# Designing a nanobody against a CspA cold shock protein

How does a binder grip a small protein whose surface mixes charged, polar and greasy groups? Every polar group it covers gives up water and needs a new partner, while every nonpolar patch needs a matching shape. Our target is a CspA-family cold shock protein from Pseudonocardiaceae, and our binder is a nanobody.

Target: MDHMATANERVHRGKVLQWNEEDGWGIIESPTIDSPIWTHFSTIDPADPNTSPGGYRRLRVNEAVDVTVERAEQDGYHWRATWVKGAQETAS

Starting binder: QVQLQESGGGLVQAGGSLRLSCAVSGISVSDTINYWYRQAPGKQRELVAIIAKDGGTNYADSAKGRFTISRDNTKNTVYLQMDNLKPEDTAVYYCNAVSEEWRYWGQGTQVTVSS

The predicted pose of the binder on its target:
Amino acid sequence: MDHMATANERVHRGKVLQWNEEDGWGIIESPTIDSPIWTHFSTIDPADPNTSPGGYRRLRVNEAVDVTVERAEQDGYHWRATWVKGAQETAS
Amino acid sequence: QVQLQESGGGLVQAGGSLRLSCAVSGISVSDTINYWYRQAPGKQRELVAIIAKDGGTNYADSAKGRFTISRDNTKNTVYLQMDNLKPEDTAVYYCNAVSEEWRYWGQGTQVTVSS
């Protein structure tokens, strides 16, 4: 269910554990989230050049990502991504 | 408290122009990636434009050549210049800012393009 774009969201750093390219979904883990995050390709930022060349939406296993989540029951998972993008570089 | 407040929406004839503003308080826009999204009634929200921290820009295909995102760090404001507007551009436009820890949203401004 699309949420109105008025609620601010905590950004978590995660890593892609699995990506099913044929079906367009996968699993992200994050040290700040207590269980794996179910992620659909439609939540990937479409203009992020770090997620796929030429705008094709996929993630790669072991890719570092920034992700926002919602509590949701999806296919046995307890977290669902609401937005995901290749990880931002941090100031050192 | 971080706040994003859009303004500049309204009713405009097809072929016209509007400039949307997103005034940001509580954080510096120079520390964020800034986005414009839009959502038409009954449709999924879609990305319109991005401006990265280093000023690099990217646009959805529907916006290329007609819309321009920009950022004024001294006014702490993000803009969307929209030219050659079409009825299909009718939507609520939202600004969005992503910092290292939070993704922030404005409340939206309505843009209506009449034929």

All structures here are modeled, so every effect on binding is a prediction rather than a measurement. Residues are numbered sequentially along each chain, without an antibody scheme. Each candidate is compared with the template, the best design so far, and only an improvement is carried forward.

## 1. E100K

Binder E100 lies in CDR3, with no contacts we can trust, since the starting design finds no reliable placement. Is predicted binding gained or reduced with E100K?

Gained, and this candidate becomes the template. K100 only grazes target V11 and E89. Reversing the charge may ease repulsion from an acidic target, but such faint contacts explain little.

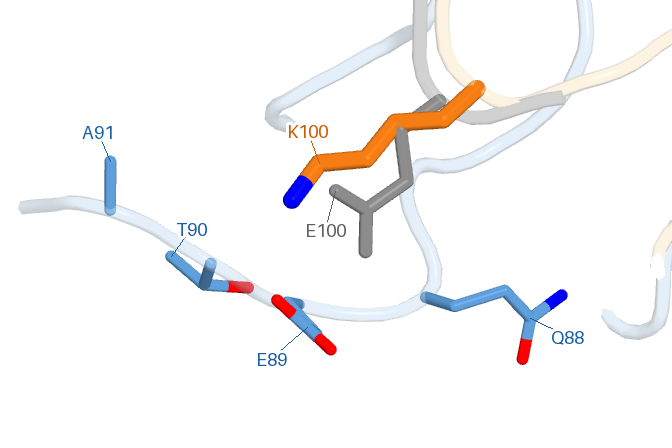
E100K near target Q88, E89 and T90, with the old side chain gray, the new one orange and target residues blue. The close-ups each come from a single predicted structure, whose polar contacts are dashed; a bond that most other predictions lack is treated as absent in the text.

## 2. R103N

In CDR3, binder R103 makes a backbone hydrogen bond and a salt bridge with target E9, hydrogen-bonds to T68, and packs against both and W83. Would R103N be a gain or a loss for modeled binding?

A large loss. The binder no longer settles anywhere convincing. Asparagine is polar, but presumably lacks the necessary reach and charge.

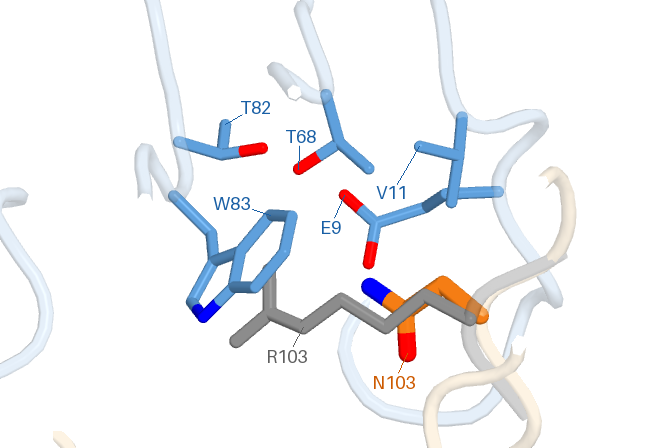
R103N with target E9, T68 and W83.

## 3. R103F

Binder R103 lies against an aromatic ring, target W83. Is the binder predicted to bind better with R103F?

No, far worse, and its placement becomes uncertain. Phenylalanine could offer packing, but cannot replace the salt bridge or side-chain hydrogen bond.

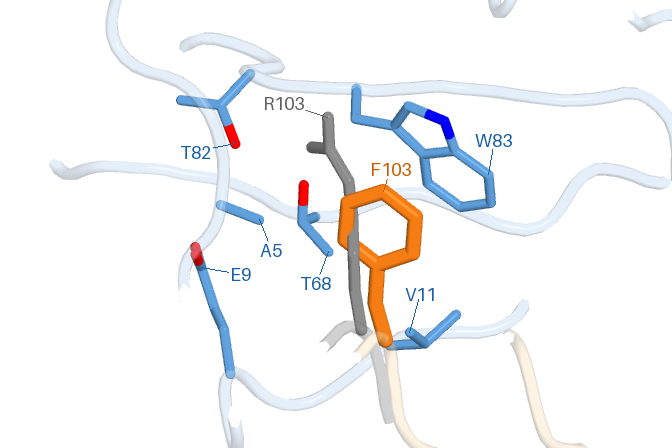
R103F among target E9, T68, T82 and W83.

## 4. E101F

Binder E101, also in CDR3, hydrogen-bonds to target V11, backbone to backbone. Is computed binding gained or reduced with E101F?

Neither; it's about unchanged. F101 keeps the same bond, probably because a main-chain contact asks little of the side chain.

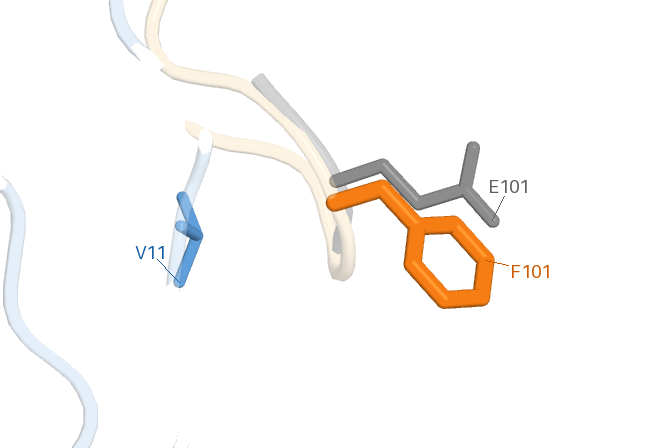
E101F beside target V11.

## 5. R103G

Binder R103 meets target E9 through both backbone and side chain. Would R103G, leaving only backbone, be a predicted gain or loss?

A large loss, with no dependable complex. Backbone pairing alone seems insufficient here, and glycine may also loosen the loop.

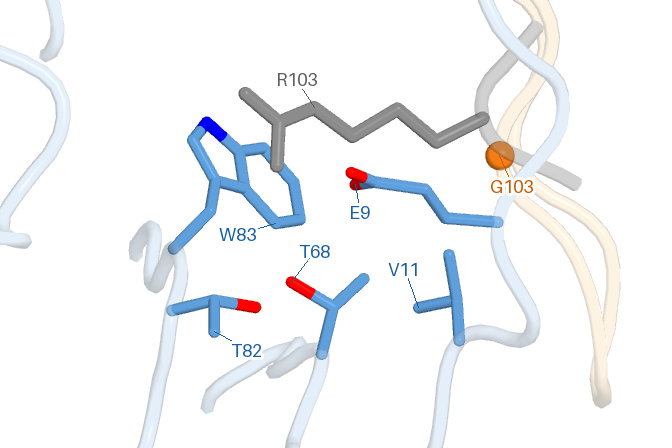
R103G with target E9, V11, T68 and W83.

## 6. S99Y

Binder S99, in CDR3, just brushes target V11. Does the modeled binder bind better with S99Y?

No, worse, and it loses its defined position. The bulky ring may disturb the loop's shape, though serine's slight contact cannot tell us.

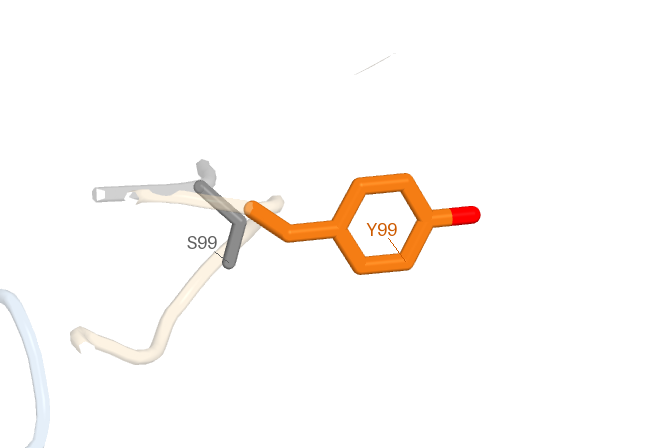
The binder's S99Y edit in close-up.

## 7. S99N

Suppose that serine, at the edge of target V11, becomes a modestly larger polar residue. Is predicted binding gained or reduced with S99N?

Neither; it's much the same. N99 brushes V11 just as lightly, apparently fitting without adding anything.

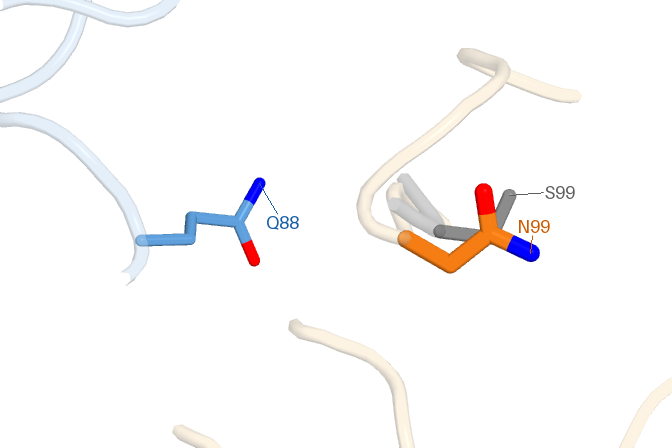
S99N near target Q88.

## 8. N58W

Over in CDR2, binder N58 scarcely reaches P46 and A47 in a target loop. Would N58W be a gain or a loss for computed binding?

A large gain, and W58 joins K100 in the template. Tryptophan rests against both residues. Its broad ring likely covers their nonpolar surfaces, shielding them from water.

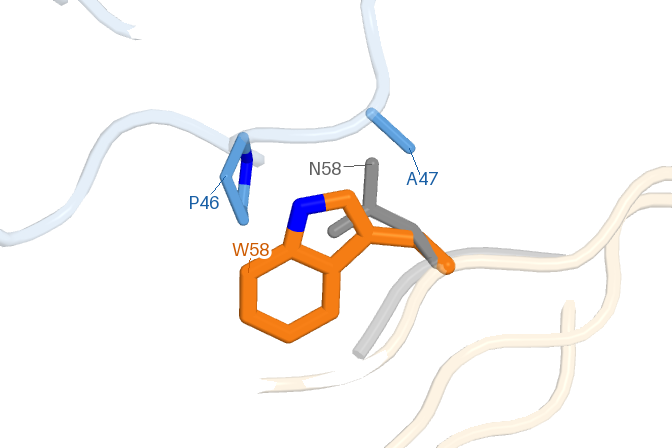
N58W with target P46 and A47.

## 9. W102Y

Binder W102, in CDR3, lies along target N8, E9 and R10. Is the binder expected to bind better with W102Y?

No, far worse. Tyrosine keeps the packing with E9 and R10 but loses N8. Although the edit looks conservative, spanning this stretch may take tryptophan's larger ring system.

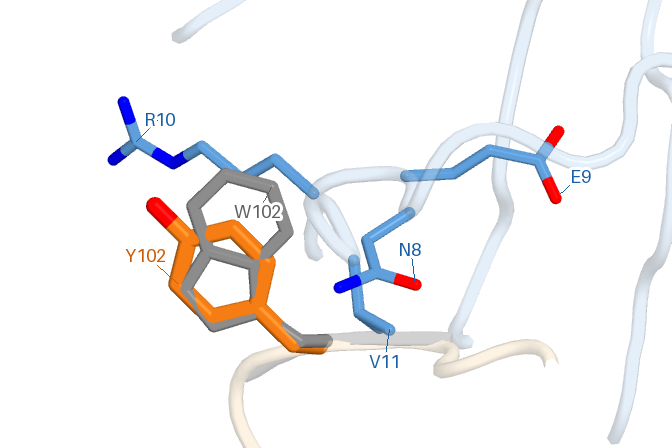
W102Y alongside target N8, E9 and R10.

## 10. Y35K

Binder Y35, in CDR1, hydrogen-bonds to target D45 and W83 and presses against D45. Is modeled binding gained or reduced with Y35K, which offers that aspartate a positive charge?

Greatly reduced, and no reliable arrangement emerges. A flexible, charged chain apparently cannot replace a rigid ring holding a hydroxyl in position.

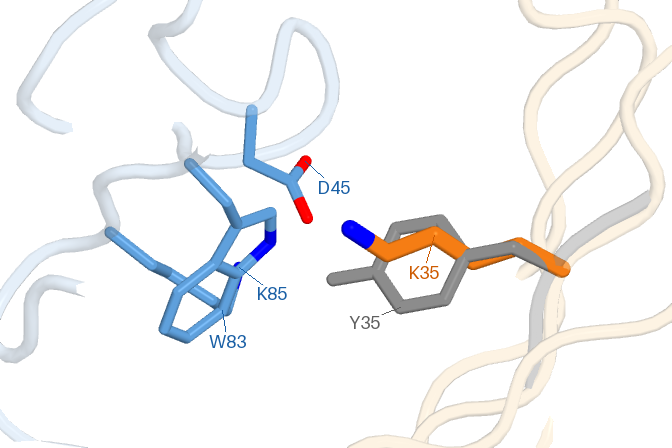
Y35K with target D45, W83 and K85.

## 11. Y35T

Threonine also carries a hydroxyl, the group that binder Y35 presents to target D45 and W83. Would Y35T be a predicted gain or loss?

A large loss, again without a settled placement. Threonine's hydroxyl probably sits too near the backbone to reach those partners.

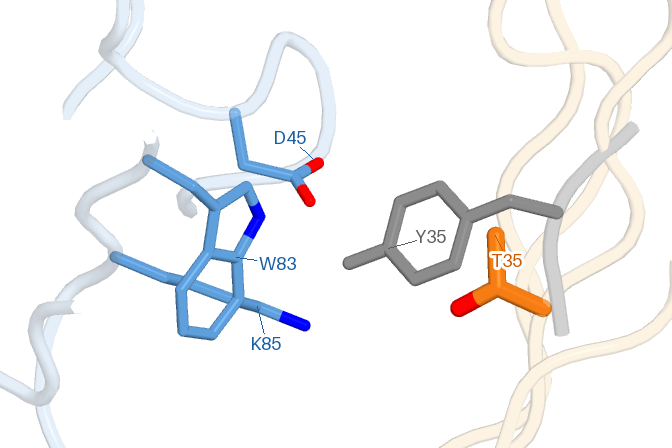
Y35T near target D45, W83 and K85.

## 12. W58Q

Binder W58 now covers target P46 and A47. Does the modeled binder bind better with W58Q?

No, far worse. Glutamine still packs against A47 but gives up P46, suggesting that covering the proline is much of tryptophan's value.

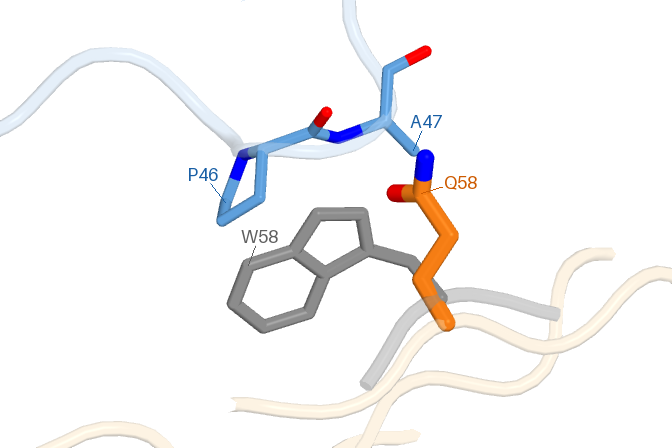
W58Q beside target P46 and A47.

## 13. I33V

Binder I33, in CDR1, leans on target K85. Is computed binding gained or reduced with I33V, one carbon smaller?

Neither; it's roughly unchanged. Valine only skims target D45 and K85, while binder I50 picks up packing against target A47, perhaps compensating.

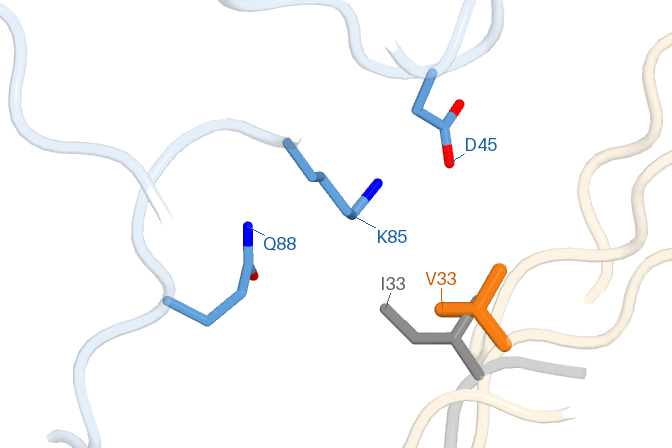
I33V with target D45, K85 and Q88.

## 14. S99G

Return to binder S99 and its glancing contact with target V11. Would S99G be a gain or a loss for predicted binding?

Neither one. The light touch persists, and binder R45 gains packing against target M4 without evident benefit. Serine's side chain seems dispensable.

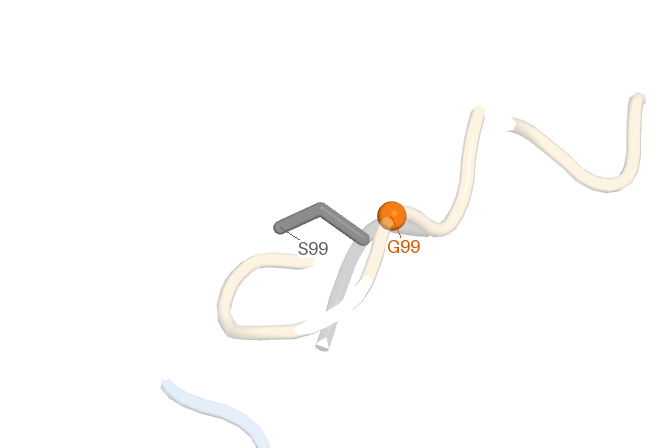
A close view of the binder's S99G edit.

## 15. W58E

Consider a charge where binder W58 meets target P46 and A47. Is the binder predicted to bind better with W58E?

No, far worse. Glutamate makes no lasting target contact, and binder Y35 loses its hydrogen bond to target W83. A carboxylate likely prefers water to this nonpolar patch, and the disturbance appears to spread.

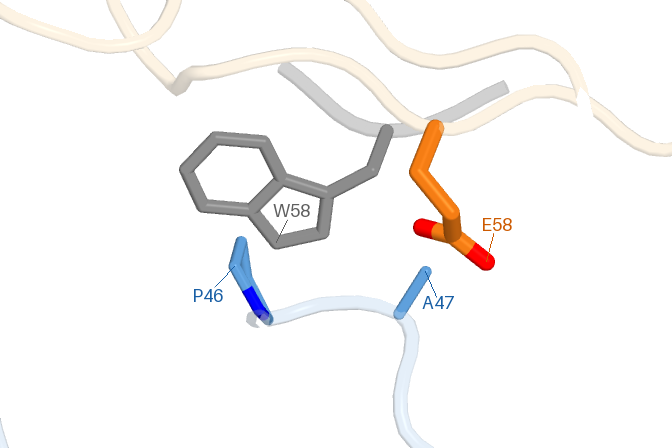
W58E near target P46 and A47.

## 16. R103T

In the current template, binder R103 has its backbone bond and salt bridge to target E9, and packs against E9, T68 and W83. Is modeled binding gained or reduced with R103T?

Greatly reduced, leaving no trustworthy placement. Like asparagine, phenylalanine and glycine, threonine lacks the combined length and positive charge that this position seems to need.

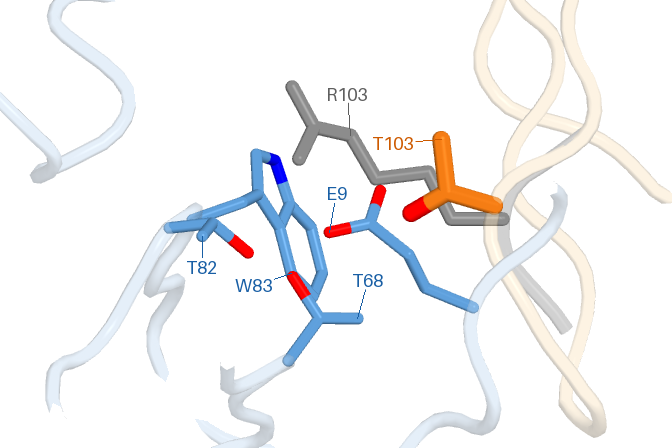
R103T among target E9, T68, T82 and W83.

## 17. Y35I

Now imagine a purely hydrophobic residue where binder Y35 bonds to target D45 and W83. Would Y35I be a computed gain or loss?

A large loss. Isoleucine hardly reaches W83. Binder I33 gains packing there, but binder W105 loses its hydrogen bond to target E9. Together with lysine and threonine, this suggests a need for tyrosine's particular shape and hydrogen bonding.

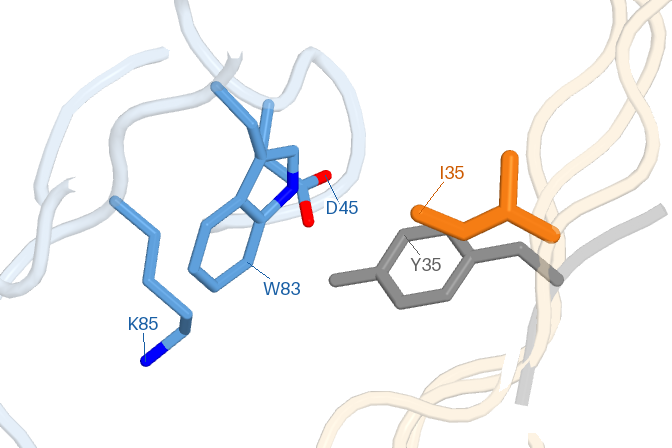
Y35I with target D45, W83 and K85.

## 18. A52E

Binder A52, in CDR2, has no consistent contact with the target. Is the binder expected to bind better with A52E?

Yes, better, and the edit is kept. E52 forms a salt bridge with target K85, although it also approaches the negative charge of target D45. The attraction presumably outweighs the repulsion.

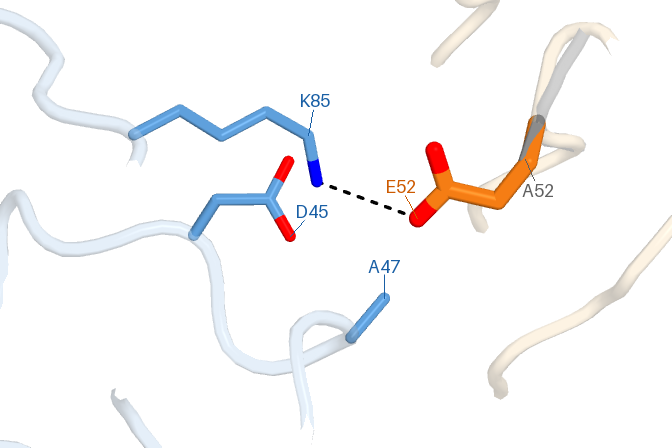
A52E near target D45, A47 and K85.

## What this target wants

The best design carries A52E/N58W/E100K. Its predicted binding is far better than the starting design's, and its interface is modeled with confidence.

Final binder: QVQLQESGGGLVQAGGSLRLSCAVSGISVSDTINYWYRQAPGKQRELVAIIEKDGGTWYADSAKGRFTISRDNTKNTVYLQMDNLKPEDTAVYYCNAVSKEWRYWGQGTQVTVSS

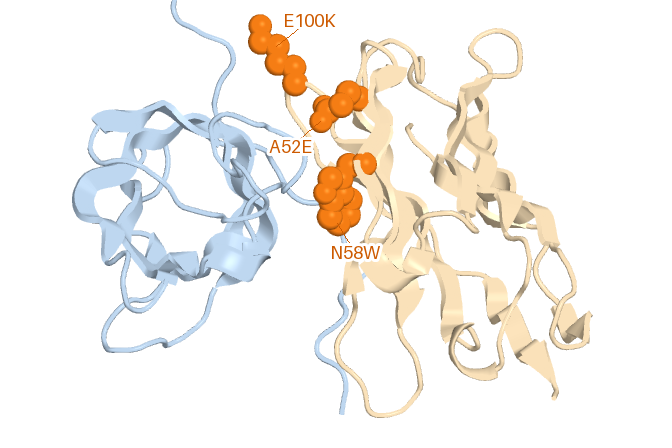
The whole final complex, target pale blue and binder pale orange, with the side chains of A52E/N58W/E100K as orange spheres.

The predictions favor a CDR3 that pairs its backbone with target E9 and V11. Within that binder loop, they favor tryptophan at 102 to span target N8 through R10, and arginine at 103, which in the final model forms a salt bridge with target E9, hydrogen-bonds to T68 and T82, and lies against W83. Lysine is preferred to glutamate at binder position 100, for less certain reasons.

Elsewhere on the binder, they favor tyrosine at 35 to bond with target D45 and W83, tryptophan at 58 to cover target P46 and A47, and glutamate at 52 to pair with target K85.

The models tolerate valine at binder position 33, asparagine or glycine at 99, and phenylalanine at 101, without rewarding them. They argue against bulky tyrosine at 99, a smaller ring at 102, polar or acidic residues at 58, and every replacement tried for Y35 or R103, where keeping just part of the side chain's chemistry appears not to be enough.